Scientist: How does a nanobody grip a surface that mixes greasy and aromatic side chains with acidic ones? It has to cover the first kind without stranding the charges of the second.

Colleague: That is the problem on this face of TusB, a bacterial sulfurtransferase complex subunit. Every complex we discuss is a model, and every binding outcome is a prediction drawn from those models, not a measurement.

Scientist: The target sequence is: MTLIVVKKSPENGISNRLLKVALPSDTILLVQDGVLFAMDKDLESKVTQGVKLVALKEDFLARGFSEADSSIPLVDYNGWVELLEQNDKVIS

The starting nanobody is: QVQLVESGGGLVQPGGRLRLSCAASGFTDGIYLFQWYRQSPGTERELVAAIMLFVSYTDYGDSVKGRFTISRDNAKTTVYLEMNSLKPEDTATYYCSAHQGGVRYWGRGTQVTVSS

Predicted starting complex, target first:
Amino acid sequence: MTLIVVKKSPENGISNRLLKVALPSDTILLVQDGVLFAMDKDLESKVTQGVKLVALKEDFLARGFSEADSSIPLVDYNGWVELLEQNDKVIS
Amino acid sequence: QVQLVESGGGLVQPGGRLRLSCAASGFTDGIYLFQWYRQSPGTERELVAAIMLFVSYTDYGDSVKGRFTISRDNAKTTVYLEMNSLKPEDTATYYCSAHQGGVRYWGRGTQVTVSS
């Protein structure tokens, strides 16, 4: 299982390619400007079925959004540490 | 067992700089997250900076972006906060924090005072 950390906004081609490389049972964590993907209500249709999507709460809220604005679950820094402990590979 | 010890605080003039250190000991496994917080009297602790290991990620509070830098030594359990262009509003007790095994650990704090 791989944790894929996406840092760049949706306008960046690298971020969109990272979404596409996720396999079933992988987790995508959106951080920094990558949290802007969480505003896309169609985001789940853009990844392979079985991929988990989460965004970092601290980065999402810091950009002026409320929790209700996110199309995907939010995790805090403690949740990110748990993801790092649970996955044997990390791509950033 | 686990300890975080801050050092490097002191009195400095506006526009000055300081380097805070946080020495971690007693941790048996890797630490993925280190943070600096600060607190002025009558306020809540606020996040100043965060660094994640194994991912190239740092983050800063809005009021310190461009002036403060968090870093970690290569092989070790020491985290730094380089503080440049210090302002009176940076006066606070600065705390180091680390996460391991679902537990957050705190240091005792070091005082930073920015005054003429």

Numbering runs sequentially along each chain, with no antibody scheme. Each round is compared with the running best, initially this starting design. What does G101Y do, in the binder's CDR3?

Colleague: It is predicted to weaken binding, so Gly101 stays. Neither design has a reliable placement on the target, which leaves the comparison uncertain and offers no contacts to explain it.

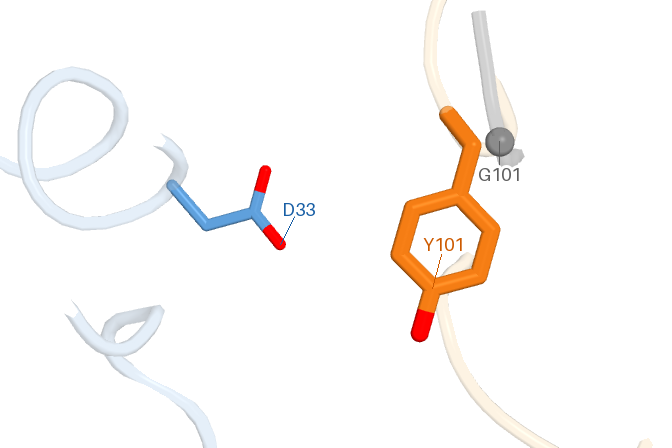
G101Y near target Asp33, with the old binder laid onto the new pose; in close-ups the old side chain is gray, the new one orange and target residues blue. In every panel, a dashed line is a polar contact in that particular model; the text goes by what most predictions agree on, which may be fewer bonds.

Scientist: And G101R at the same position?

Colleague: Predicted affinity increases, and this becomes the running best. The model now settles on a pose, with the backbone of binder Arg101 hydrogen-bonded to target Glu85. A positive side chain may suit this acidic neighborhood, although no salt bridge appears.

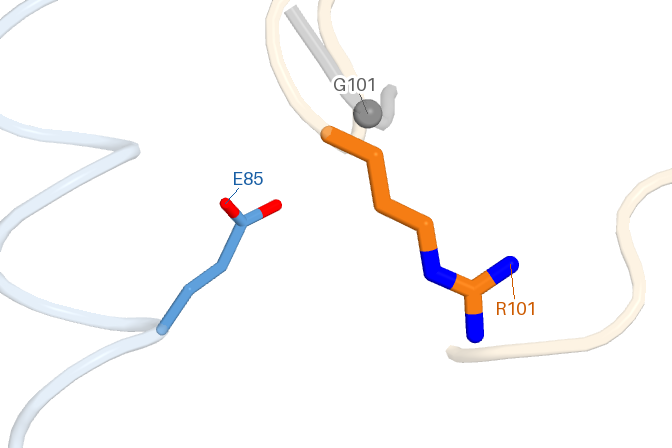
G101R beside target Glu85.

Scientist: What about Y32D, in CDR1?

Colleague: That is predicted to diminish binding sharply. Binder Tyr32 lies against Val81, Leu84 and Glu85 on a target helix, and with aspartate the pose becomes uncertain. Plausibly the short carboxylate both uncovers the nonpolar residues and repels Glu85.

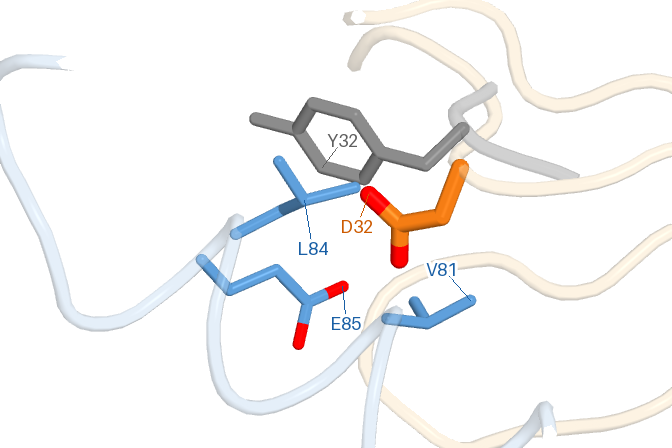
Y32D laid onto the earlier design's pose, with target Val81, Leu84 and Glu85.

Scientist: Suppose the charge is positive, with Y32R?

Colleague: Predicted affinity is essentially unchanged, and Tyr32 stays. Arginine keeps contact with target Leu84 and Glu85 but loses Val81, while binder Val55 parts from target Ser92. Its long chain and favorable charge may offset those losses.

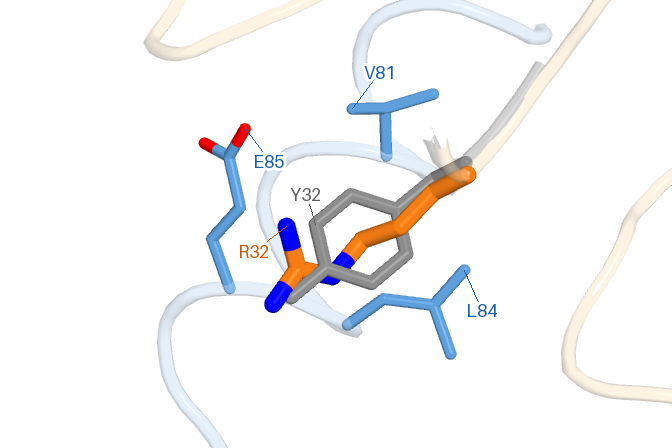
Y32R with target Val81, Leu84 and Glu85.

Scientist: How does Y57F fare, in CDR2?

Colleague: Predicted affinity decreases steeply. Binder Tyr57 nestles among target Val31, Gln32, Leu56, Asp59, Tyr77 and Trp80, hydrogen-bonding to Asp59 and Tyr77. Phenylalanine lacks only the hydroxyl, yet no dependable pose remains. That suggests the hydroxyl satisfies polar groups that a bare ring would merely cover.

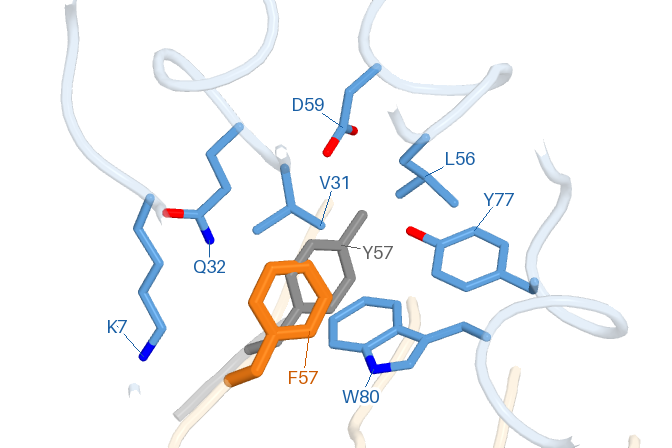
Y57F among target Lys7, Val31, Gln32, Leu56, Asp59, Tyr77 and Trp80.

Scientist: What does the same swap do in CDR1, as Y32F?

Colleague: It is predicted to weaken binding. The ring still meets target Val81, Leu84 and Glu85. Binder Val55 loses target Ser92, but that also happens with arginine at no net cost, so the contacts don't settle it. Perhaps a polar tip is preferable beside Glu85.

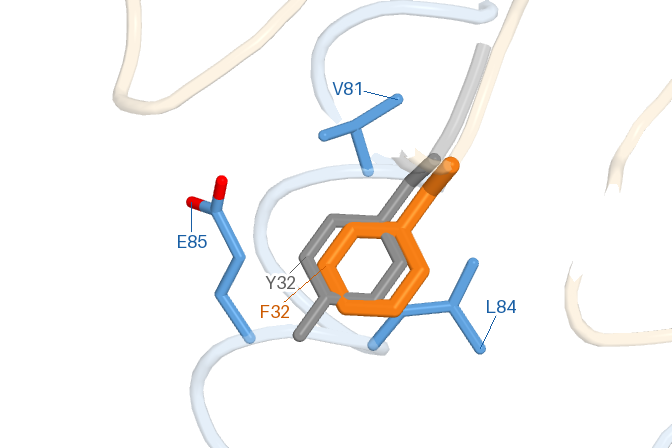
Y32F with target Val81, Leu84 and Glu85.

Scientist: What happens with V55S, in CDR2?

Colleague: A large decrease in predicted affinity. Binder Val55 rests against target Val5, Trp80 and Ser92, and with serine the model cannot place the binder reliably. A small polar group is probably a poor cover for that largely nonpolar patch.

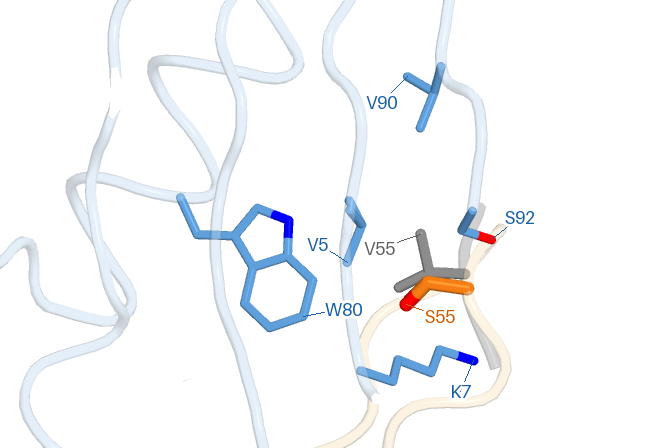
V55S with target Val5, Lys7, Trp80, Val90 and Ser92.

Scientist: And D59L, also in the binder's CDR2?

Colleague: This mutation is predicted to weaken binding greatly. Binder Asp59 sits near the target's own Asp59, so removing a charge might seem helpful. But it also hydrogen-bonds to target Tyr77, which leucine's side chain cannot do, and the pose becomes unreliable. That bond may outweigh the repulsion.

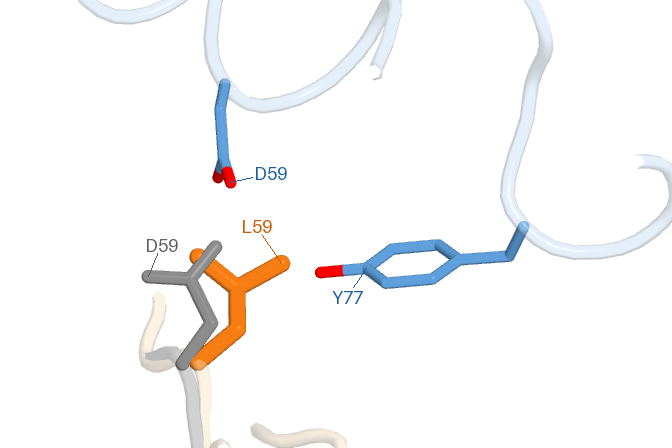
D59L laid onto the earlier design's pose, with target Asp59 and Tyr77.

Scientist: What does H99R do in CDR3?

Colleague: Predicted affinity decreases markedly. Binder His99 hydrogen-bonds to target Asn78 and leans on both it and Val81, whereas arginine yields no trustworthy pose. A flat ring may fit here better than a flexible charged chain, even with acids nearby.

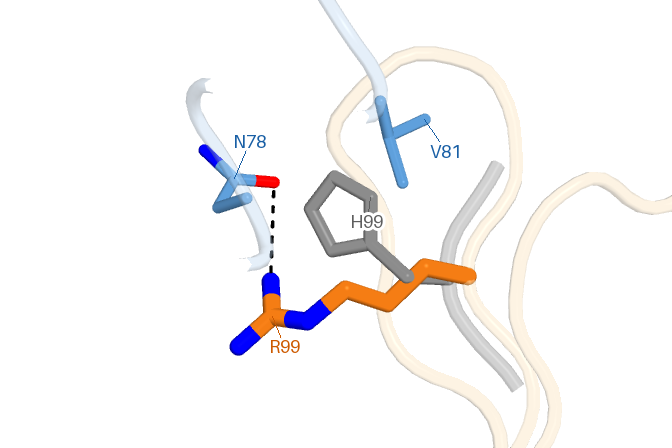
H99R with target Asn78 and Val81.

Scientist: How about F54A, in CDR2?

Colleague: It is predicted to boost binding substantially, and the running best now carries G101R/F54A. Binder Phe54 only grazes target Val90, while alanine sits against Leu84. The gain comes despite binder Tyr32 losing target Val81. I infer that the bulky ring contributes little and hinders the loop from seating.

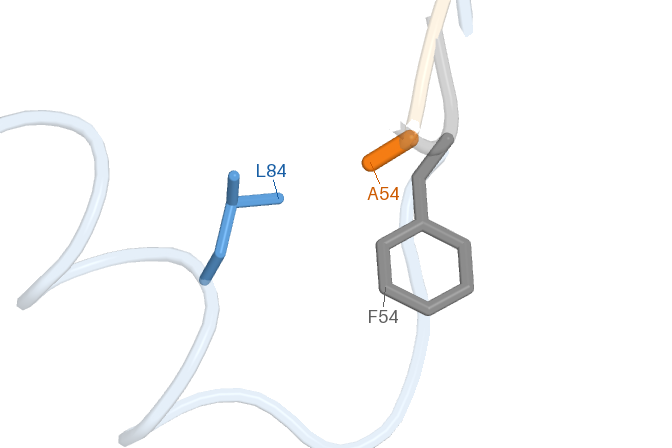
F54A beside target Leu84.

Scientist: On that background, what does Y32L do?

Colleague: Predicted affinity decreases. Binder Tyr32 touches target Leu84 and Glu85, but leucine retains only Leu84. Taking the substitutions here together, the position seems to prefer a long side chain with a polar, non-acidic end, though no hydrogen bond is modelled.

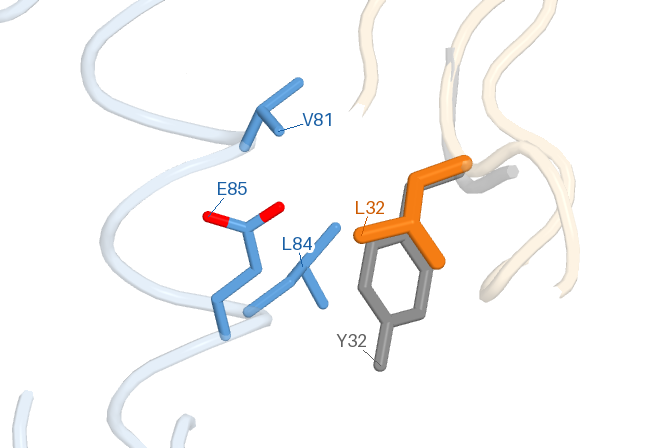
Y32L with target Val81, Leu84 and Glu85.

Scientist: What about a smaller, polar ring in CDR2, with Y57H?

Colleague: That is predicted to diminish binding severely, and the pose is no longer well defined. Histidine can form hydrogen bonds, but it probably cannot reach target Asp59 and Tyr77 as tyrosine's hydroxyl does.

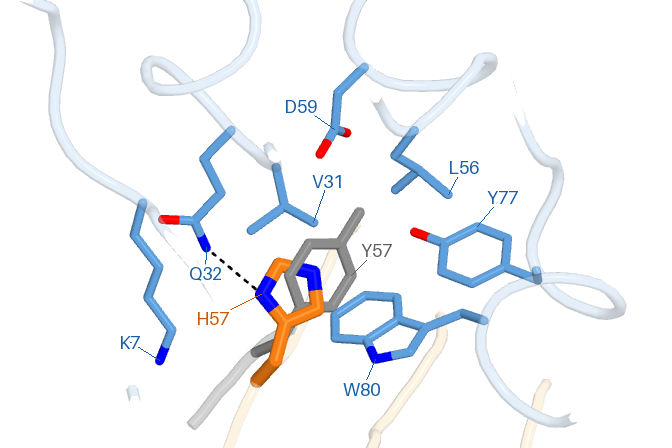
Y57H among target Lys7, Val31, Gln32, Leu56, Asp59, Tyr77 and Trp80.

Scientist: And a larger ring, with Y57W?

Colleague: Predicted affinity decreases by a wide margin, again without a reliable pose. Tryptophan is bulkier and holds its hydrogen-bond donor elsewhere. The pocket around binder Tyr57 apparently needs both that ring size and that hydroxyl position.

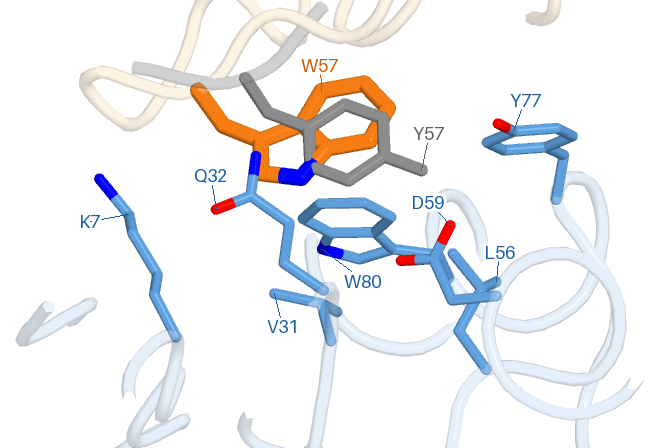
Y57W among target Lys7, Val31, Gln32, Leu56, Asp59, Tyr77 and Trp80.

Scientist: What comes of A50Y, at the start of CDR2?

Colleague: It is predicted to weaken binding drastically. Binder Ala50 already touches target Tyr77 with just a methyl group, and the tyrosine variant has no dependable placement. There is probably no room for a ring.

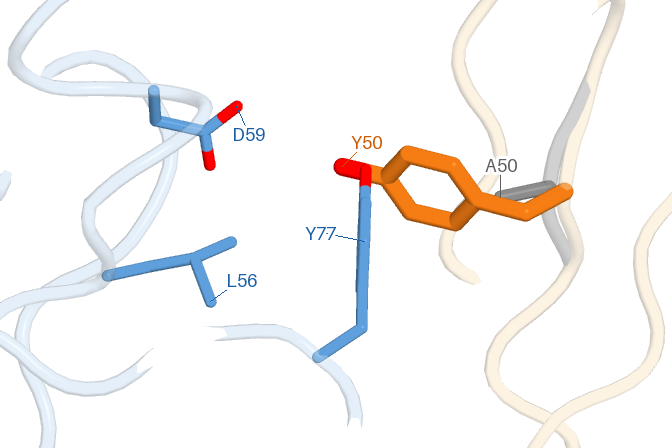
A50Y laid onto the earlier design's pose, with target Leu56, Asp59 and Tyr77.

Scientist: What if R101G restores the original glycine?

Colleague: Predicted affinity decreases, so Arg101 stays. Glycine keeps the backbone hydrogen bond to target Glu85, so that bond cannot explain arginine's advantage. Longer-range attraction or an effect on loop shape could, but the contacts don't say.

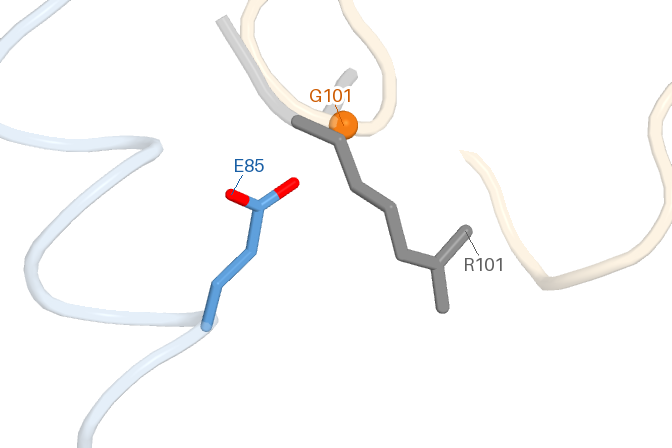
R101G beside target Glu85.

Scientist: How does Q35Y fare, at the end of CDR1?

Colleague: It is predicted to diminish binding heavily. Binder Gln35 only brushes target Tyr77. Tyrosine makes fuller contact, but binder Ala50 loses its own contact with Tyr77, so the new ring may disturb the existing fit.

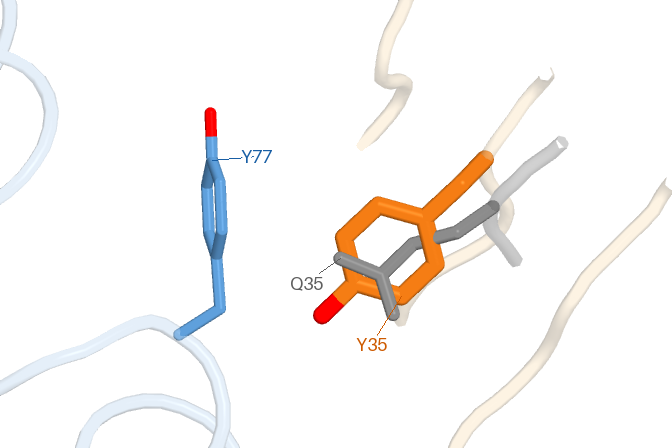
Q35Y beside target Tyr77.

Scientist: And Q35L?

Colleague: Predicted affinity again decreases sharply. Leucine meets target Tyr77, and binder framework residue Leu47 gains contact with it too, so the contacts don't explain the loss. Both replacements remove glutamine's amide, which may matter for the binder's own structure. More contact need not mean a better design.

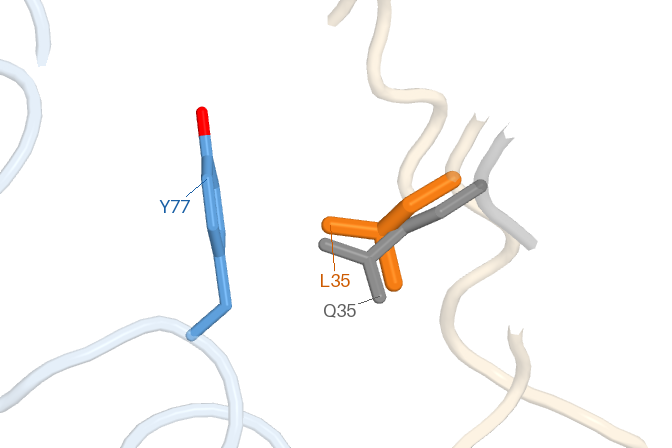
Q35L beside target Tyr77.

Scientist: What does H99Y do in CDR3?

Colleague: It is predicted to strengthen binding greatly, and it joins the running best. Tyrosine gives up histidine's hydrogen bond to target Asn78 but still lies against Asn78 and Val81, and it extends to touch and hydrogen-bond with Glu82. Binder Tyr32 also regains target Val81. Unlike arginine, tyrosine keeps a ring against the helix while adding reach, which probably explains the gain.

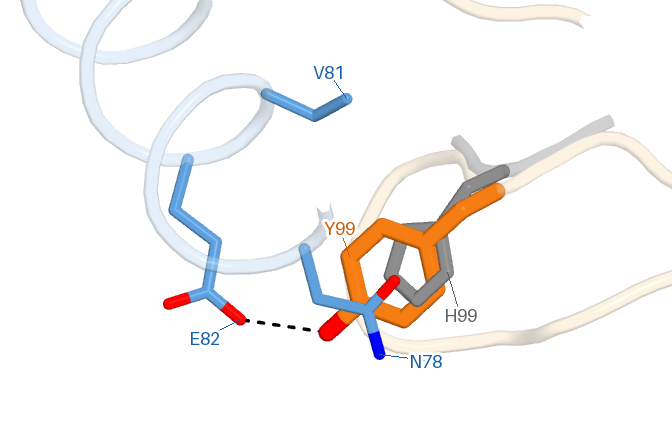
H99Y with target Asn78, Val81 and Glu82.

Scientist: And M52I, in CDR2?

Colleague: Predicted affinity decreases, so Met52 stays. Methionine spans target Trp80 and Leu84, while the shorter, branched isoleucine touches only Trp80. The backbone hydrogen bond to target Lys7 also moves from binder Ser56 to Val55, suggesting that the loop shifts.

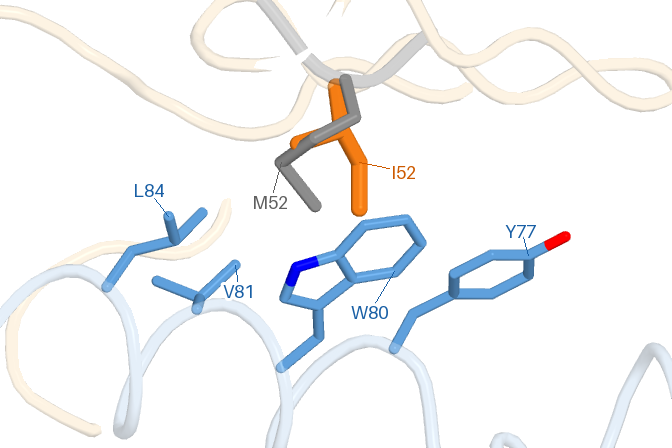
M52I with target Tyr77, Trp80, Val81 and Leu84.

Scientist: Which design comes out best overall?

Colleague: The one carrying G101R/F54A/H99Y. Its predicted affinity is far higher than the start's, and its interface is modelled with confidence.

Its sequence is: QVQLVESGGGLVQPGGRLRLSCAASGFTDGIYLFQWYRQSPGTERELVAAIMLAVSYTDYGDSVKGRFTISRDNAKTTVYLEMNSLKPEDTATYYCSAYQRGVRYWGRGTQVTVSS

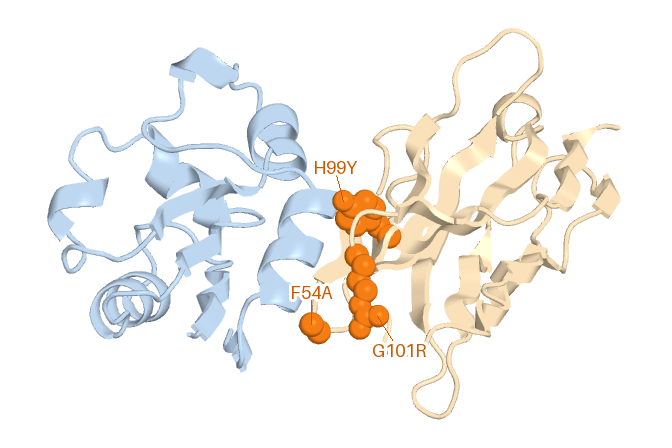
The whole final complex, with the target pale blue, the binder pale orange and the side chains that differ from the start as orange spheres.

Scientist: So what does this target want from a binder?

Colleague: The predictions favor a close fit along the target helix from Tyr77 to Glu85, with nonpolar cover and well-placed polar tips. In CDR2 they favor Tyr57, bonded to target Asp59 and Tyr77, and binder Asp59, also bonded to Tyr77. Nonpolar Met52 and Val55 cover target Trp80, while small side chains suit binder positions 50 and 54.

Toward the acidic end of the helix, they favor binder Tyr99 reaching target Glu82, Arg101 near Glu85, and tyrosine or arginine at binder position 32. Binder Leu33 and Leu47 against target Tyr77, and Arg104 bonded to target Asn78, complete the modelled interface, though none is tested by mutation.

On the binder, the predictions argue against an acid or a purely nonpolar residue at 32, large rings at 50 or 54, isoleucine at 52, serine at 55, other rings at 57 and arginine at 99. They also disfavor trading Gln35 or Asp59 for a greasier side chain, even where that promises more contact or less repulsion.